Q: The target is a copper chaperone from Chitinophagaceae, possibly one domain of it: MKKLFVIIALFFSTFAQAQVSKVTLQASGLTCSMCSNSINKALQTLPFVDKVMANIKTSSFDVSFKPGAAVNFDQLKKKVEDAGFFVANLTATANFNNMIVKKDEHYNVGGMNIHFLNANGQVLSGEQTFQVVDKGYVSAKAFKKSQLLTKMECYKTGVAGSCCSKEGLSAGSRIFHVTI

The starting minibinder is: PNEDIYLKQLEALEKKSLALLSEDDKKRLKKFFKNSKKMIKKFRRIGKKEGIPRNEVRQAMIQLILNSKKVIKDLQ

Folding the sequences together gives this model.
């Protein structure tokens, strides 16, 4: 009984130590300054966003977050789509404190539930980058290809269901799927 | 620039693309085209208010059309 409490405490400590510091967001087909400025201004309106640096040549935005802020990738995507564009790529940088990541498990990173599709039991420490591969963050071809990495239904739905119940996630909780 | 030309192009693209997609993709695409049409109108308004050269405003509207074609391709 006492050893079980120690194991549970170590688990909770691991979850509390991952923070997302920034993303690089690429919007599809962006070559005009008016278009880039619209997205830049929209992203800056988000309460967890610190700075946005646009690169017109690469159709990308480097977005930094306020320290300790809870981040929401879907709010970033919504701002891009409201401006008339799609997200082509979203790569996030997070700071990890000795987090062991296993295939088809879910972890709290930056206040979001993250499923690492290609993890194999490695330890994440320090700054690491990962790509969001959910529907709406990559092309339909790339999404279908990434489906081969997992049989879990949460990849198709984007939310927790029966496939995730053993981890204690509430049904309908948003899950983002990533490759690292 | 004449925004009606670009609004009509977006409507035609939406009409053709919706016939080829699943119900989830249709809903997402309808919202995308609604937002794109709003942005065409906003670019005209900003261009007039801020004195942006007509060619630059036209190029921004053309970019939205080209982006919508890419979005449709990426959904297929």

A: Every structure and outcome here reflects how a prediction model sees the interface, with nothing measured in a lab.

Q: Binder Asn35, in helix 2, hydrogen-bonds to the target's Glu81 backbone and rests against its Asp82. Is the Asn35 to Tyr variant predicted to bind worse than the starting design, our first parent?

A: Yes, far worse, with no reliable placement on the target. A bulky ring probably cannot replace the small amide's backbone bond.

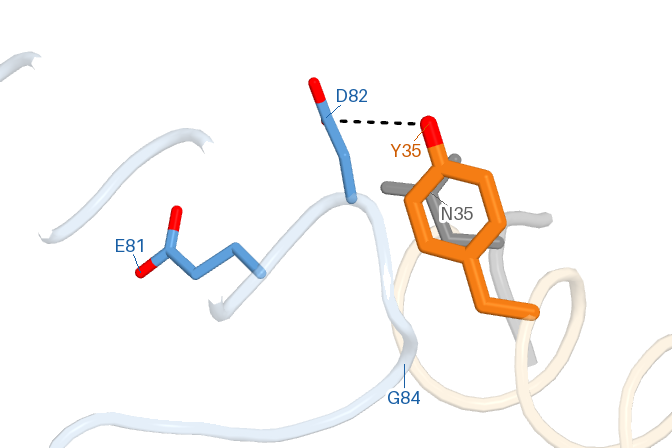
Asn35 to Tyr near target Glu81 and Asp82, with the old side chain gray, the new orange and target residues blue. Dashes in these pictures mark polar contacts in a single prediction; a bond that most other predictions lack is treated as absent in the text.

Q: Binder Val71, in helix 3, touches target Phe86. In what direction, if any, would Val71 to Lys move predicted binding?

A: Upward, so this becomes the parent. Lysine keeps that contact, and binder Lys70 joins it while binder Arg28 leaves. Lysine's long hydrocarbon stem may cover the ring while its charge stays in water.

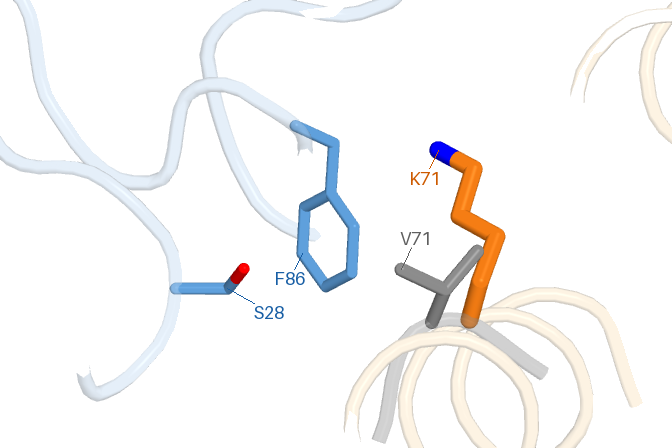
Val71 to Lys near target Ser28 and Phe86.

Q: Binder Phe43 touches target Met34, Cys35 and Ser38; binder Glu56 hydrogen-bonds to target Ser33; binder Leu64 meets target Gly84 and Phe85. Do Phe43 to Val, Glu56 to Asp and Leu64 to Glu give the target a stronger predicted partner?

A: No, a much weaker one, without a dependable pose. Shrinking the ring and putting charge against target Phe85 could each disrupt hydrophobic packing.

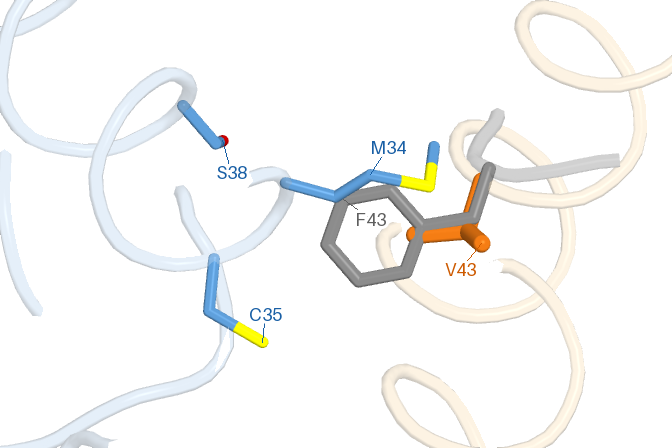
Phe43 to Val, laid onto the parent's pose, near target Met34, Cys35 and Ser38.

Q: Binder Ile52, in a loop, touches target Met34. Binder Asn67 hydrogen-bonds to target Ser28 and meets Phe85, while binder Asp74 touches target Ser139 and bonds to the Ala140 backbone. Are Ile52 to Glu, Asn67 to Lys and Asp74 to Tyr deleterious to predicted binding?

A: Yes, severely, and no trustworthy complex emerges. Losing a nonpolar contact and two compact hydrogen-bonding groups may explain it.

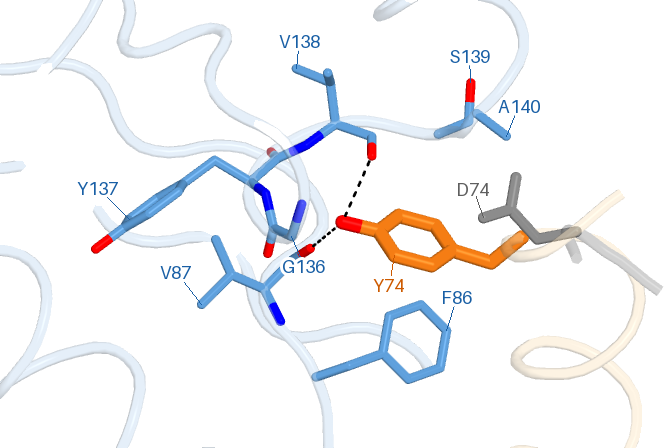
Asp74 to Tyr near target Phe86, Ser139 and Ala140.

Q: Binder Met39 touches target Ala83, and binder Val57 and Ala60 touch target Met34. Which way does predicted affinity move with Met39 to Tyr, Val57 to Met and Ala60 to Ile?

A: Sharply downward. The pose shifts: tyrosine reaches target Met34, Ser38, Ala83 and Phe85, but binder positions 57 and 60 lose steady contact. The added bulk may push the helices out of place.

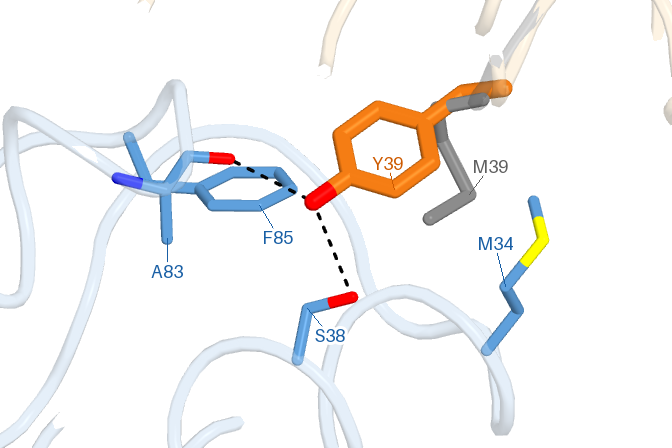
Met39 to Tyr, with the old binder laid onto the new pose, near target Met34, Ser38, Ala83 and Phe85.

Q: Binder Met39, Phe43 and Leu64 cover target Ala83, Met34 and Phe85, respectively. Is the variant with Met39 to Lys, Phe43 to Gly and Leu64 to Lys predicted to bind worse?

A: Yes, far worse, with no credible pose. Two charges and a missing ring probably dismantle the hydrophobic center.

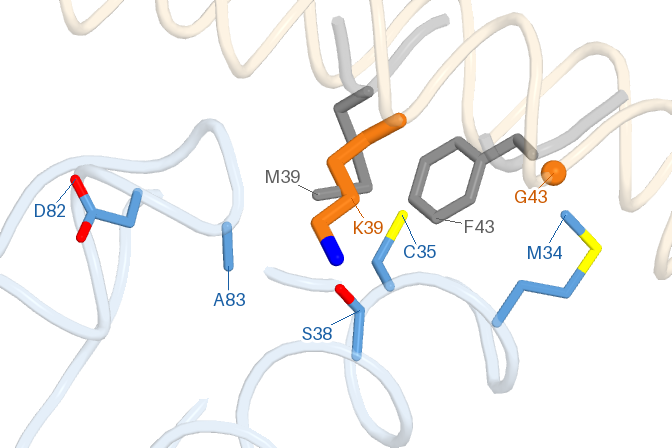
Met39 to Lys and Phe43 to Gly near target Met34, Cys35 and Ala83.

Q: Binder Ser17, in helix 1, has no steady contact. Binder Phe43 touches target Met34, Cys35 and Ser38, and binder Lys70 touches target Phe86. Where would Ser17 to Thr, Phe43 to Leu and Lys70 to Thr move predicted binding?

A: Downward. Leucine keeps target Met34 and Cys35 but misses Ser38, and neither threonine makes steady contact. Reduced coverage is a plausible cause.

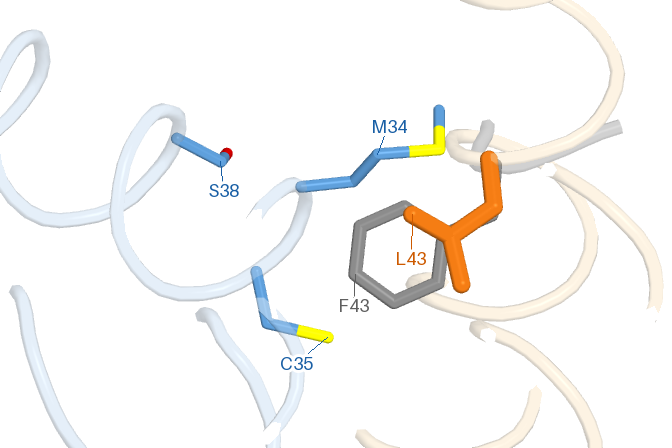
Phe43 to Leu near target Met34, Cys35 and Ser38.

Q: Binder Phe32 touches target Phe86, and binder Phe43 the target's Met34 patch. Binder Gln63 hydrogen-bonds to target Thr31 and meets Cys35 and Phe85. Do Phe32 to His, Phe43 to Tyr and Gln63 to Asn make a stronger predicted partner?

A: Yes, and it is the new parent. Histidine touches target Gly84 and Phe86, and tyrosine retains Met34 and Cys35. Asparagine adds hydrogen bonds to the backbone of target Gly29, Thr31 and Cys32. The shorter amide seems to fit that loop, though no edit is isolated.

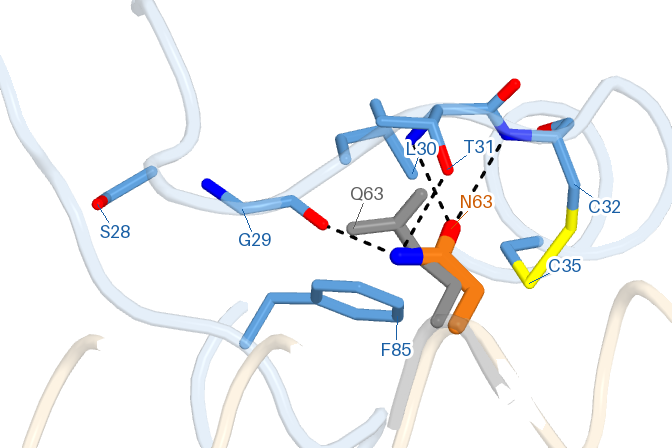
Gln63 to Asn near target Gly29, Thr31 and Cys32.

Q: Binder Gly47 grazes target Met34, binder Ala60 rests on it, and binder Lys70 now just brushes target Ser28 and Gly29. Are Gly47 to Ala, Ala60 to Met and Lys70 to Ile deleterious in the prediction?

A: Yes, strongly. Methionine reaches target Cys32 and Cys35, but binder Ile46 loses target Met34 and binder Asn63 loses its bond to the target's Thr31 backbone. Bulk at position 60 may wedge the surfaces apart.

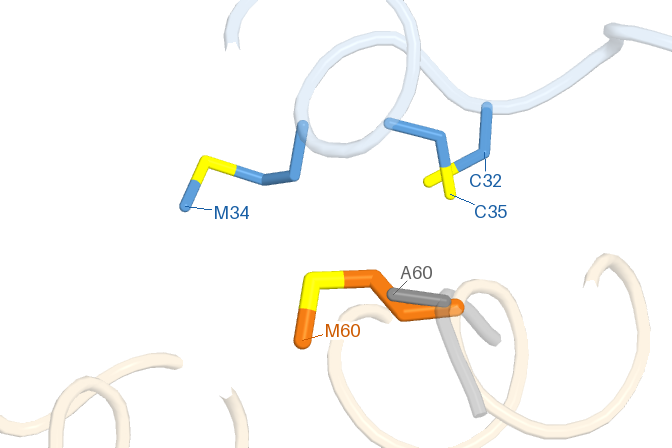
Ala60 to Met near target Cys32, Met34 and Cys35.

Q: Binder Ile46, Val57 and Ala60 all touch target Met34. Which way does predicted affinity go with Ile46 to Arg, Val57 to Ile and Ala60 to Phe?

A: Steeply downward. Arginine leaves target Met34 and sits near the like charge of target Lys41. Phenylalanine spreads onto target Cys32, Cys35 and Phe85, while binder Asn63 loses the same backbone bond, again suggesting crowding.

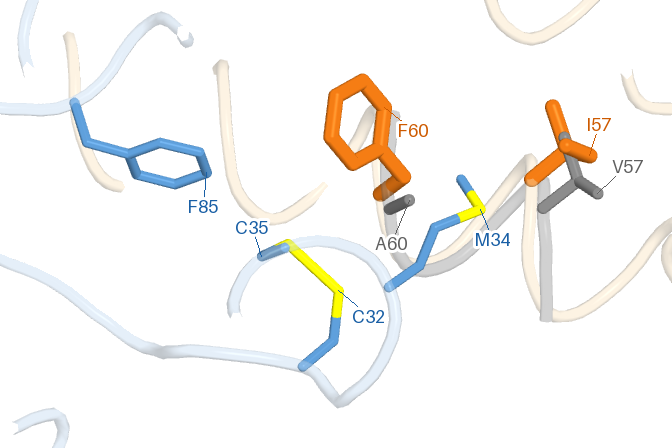
Ala60 to Phe and Val57 to Ile near target Cys32, Met34, Cys35 and Phe85.

Q: Binder Glu56 and Lys70 only skim the target, while binder Asn63 bonds to its Gly29 to Cys32 loop. Is the variant with Glu56 to Tyr, Asn63 to His and Lys70 to Ile predicted to bind worse?

A: Yes, far worse, and its placement is unreliable. Histidine's ring probably cannot reproduce the amide's hydrogen bonds.

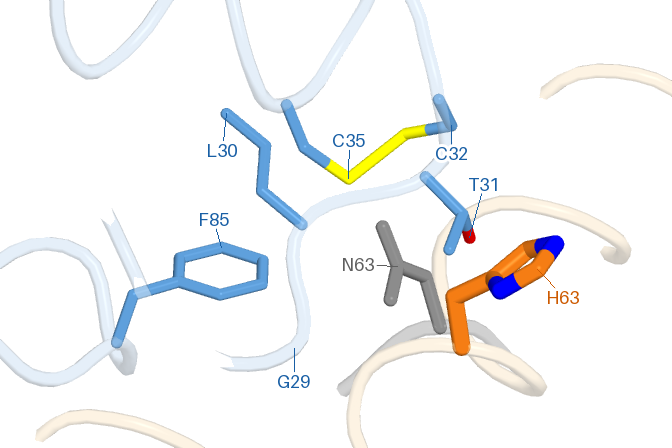
Asn63 to His, laid onto the parent's pose, near target Gly29, Thr31 and Cys32.

Q: Binder Tyr43 touches target Met34 and Cys35, binder Leu64 target Gly84 and Phe85, and binder Asp74 target Ser139 and Ala140. How would Tyr43 to His, Leu64 to Ser and Asp74 to Asn move predicted binding?

A: Downward. Histidine keeps only target Met34, and serine makes no steady contact. Asparagine stays by target Ser139 and Ala140 and adds Phe86, so thinner hydrophobic packing seems the likelier cause.

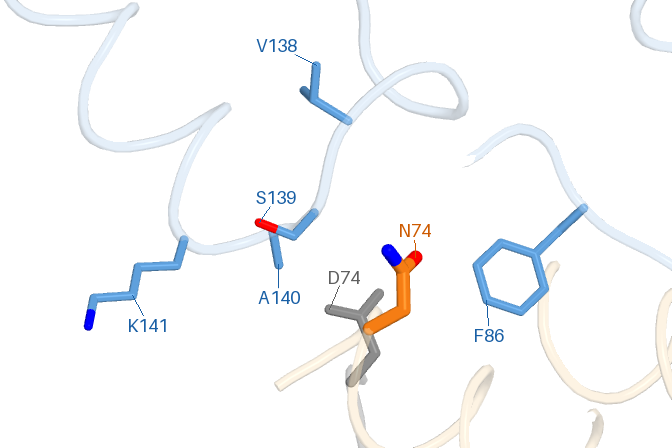
Asp74 to Asn near target Phe86, Ser139 and Ala140.

Q: Binder Arg28 forms a salt bridge with target Glu81 and touches Phe86, near the like charge of target Lys77. Binder Asn63 holds the target's Thr31 loop, and binder Leu64 its Phe85. Do Arg28 to Leu, Asn63 to Leu and Leu64 to Thr give a stronger predicted partner?

A: No, a far weaker one that finds no convincing pose. The leucines can supply neither the salt bridge nor the loop's hydrogen bonds, which probably contributes.

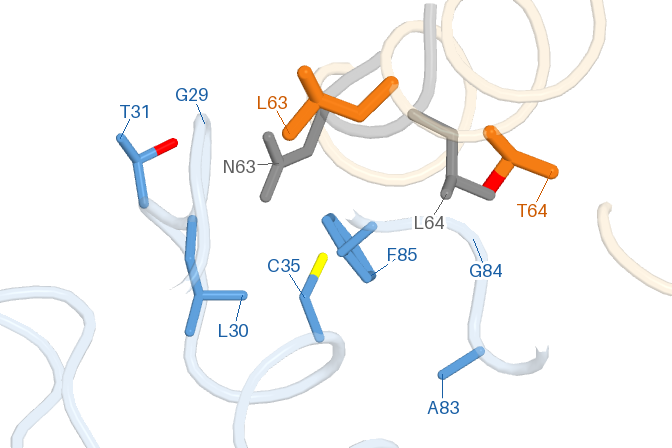
Asn63 to Leu and Leu64 to Thr near target Thr31, Gly84 and Phe85.

Q: Binder Ile62 and Leu66 lack steady contacts, and binder Lys70 brushes target Ser28 and Gly29. Are Ile62 to Lys, Leu66 to Tyr and Lys70 to Leu deleterious to predicted binding?

A: No, they are advantageous and are carried forward. Tyrosine lies against target Gly29 and Thr31, and binder Tyr43 gains target Ser38. The other two hardly engage the target, so the ring covering the loop's edge may account for the gain.

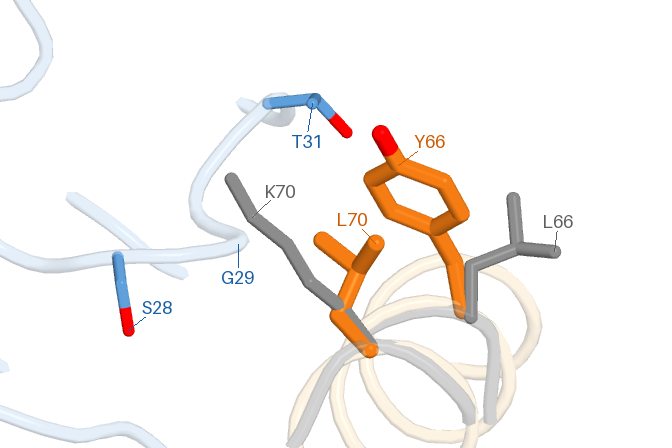
Leu66 to Tyr and Lys70 to Leu near target Ser28, Gly29 and Thr31.

Q: Binder Lys38, Lys49 and Asn55 make no steady contact. Which way does predicted affinity move with Lys38 to Arg, Lys49 to Arg and Asn55 to Gln?

A: It stays about level, and the parent remains. Binder Arg38 bonds to the target's Asp82 backbone, but an exposed hydrogen bond may gain little over water.

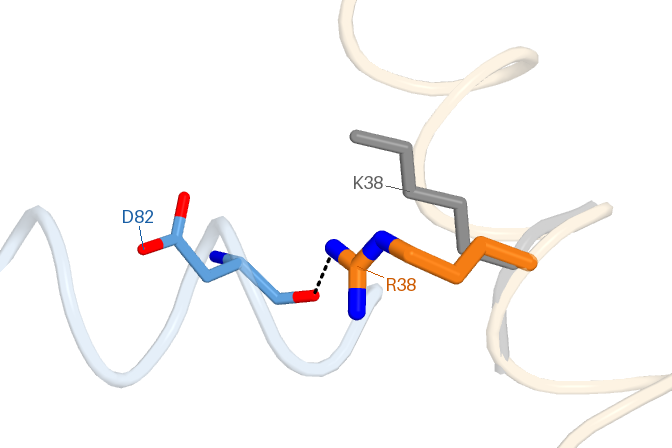
Lys38 to Arg near target Asp82.

Q: Binder Asp25 grazes target Lys135, binder Asn63 bonds to the target's Thr31 loop, and binder Asp74 to its Ala140 backbone. Is the variant with Asp25 to Ile, Asn63 to Phe and Asp74 to Glu predicted to bind worse?

A: Yes, much worse. Isoleucine makes no steady contact, and glutamate keeps the backbone bond. Phenylalanine touches target Thr31, Cys32 and Cys35 but forms no hydrogen bonds, probably the main cost.

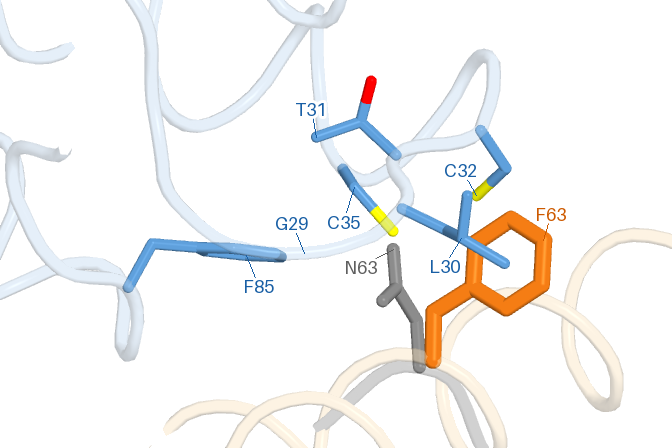
Asn63 to Phe near target Thr31, Cys32 and Cys35.

Q: Binder Asn55 has no steady target contact. Where, if anywhere, would Asn55 to Gln alone move predicted binding?

A: Essentially nowhere, so the parent stands. Glutamine makes no steady contact either, which likely explains the tolerance.

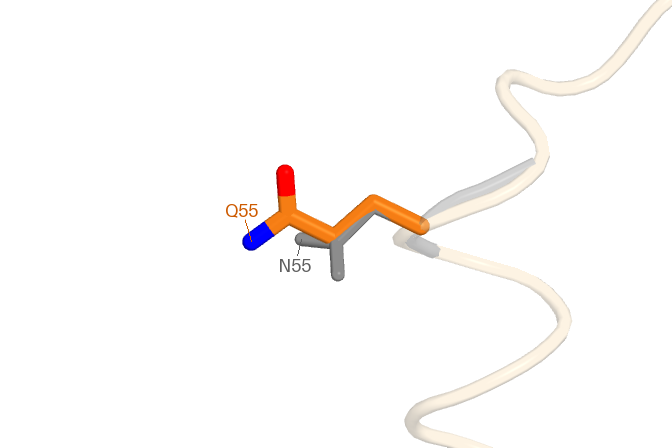
Asn55 to Gln, with no target residue close enough to draw.

Q: Binder His32 touches target Gly84 and Phe86. Does His32 to Arg give the target a stronger predicted partner?

A: No, a weaker one, although arginine keeps target Phe86, forms a salt bridge with Glu81 and bonds to the Phe85 backbone. It loses target Gly84, and a ring may fit better here, but the contacts don't clearly explain the drop.

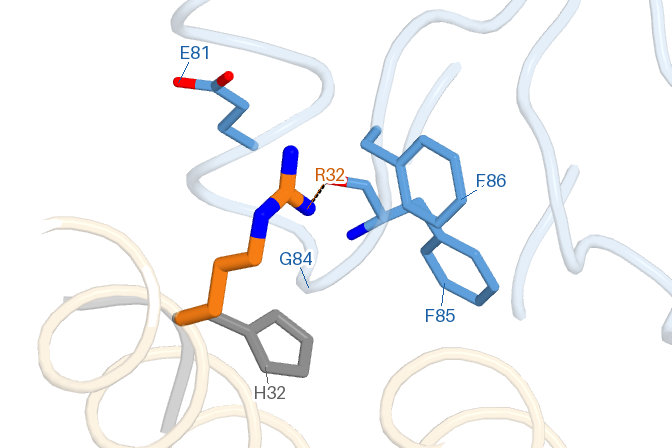
His32 to Arg near target Glu81, Gly84, Phe85 and Phe86.

Q: Which design comes out best?

A: The one carrying Phe32 to His, Phe43 to Tyr, Ile62 to Lys, Gln63 to Asn, Leu66 to Tyr, Lys70 to Leu and Val71 to Lys, predicted to bind far better than the start: PNEDIYLKQLEALEKKSLALLSEDDKKRLKKHFKNSKKMIKKYRRIGKKEGIPRNEVRQAMKNLIYNSKLKIKDLQ

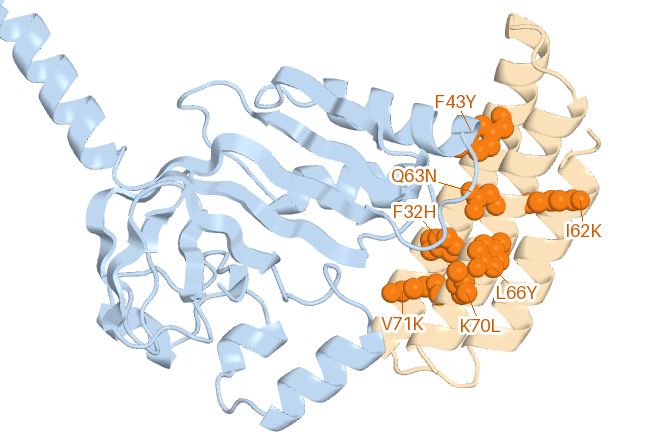
The final complex, target pale blue and binder pale orange, with side chains that differ from the start as orange spheres.

Q: What does this target want from a binder?

A: The predictions favor nonpolar cover for target Met34, Cys35 and Ala83 to Phe85: a large aromatic at binder position 43, Met39, Ile46, Ile52, Val57, Leu64 and a small Ala60. They favor binder Asn63 bonding to the target's Gly29 to Cys32 backbone, with binder Tyr66 alongside. Around target Phe86 they favor a ring at binder position 32 and Lys71. Binder Arg28 and Asn35 hold target Glu81, while binder Asn67 and Asp74 bond to the backbone of target Gly84 and Ala140.

They disfavor bulk at binder positions 35 and 60, smaller or charged residues at 43 and 64, and losing the amide at 63, though most of that evidence comes from combined edits. Extra contacts seem to help little when they disturb this fit.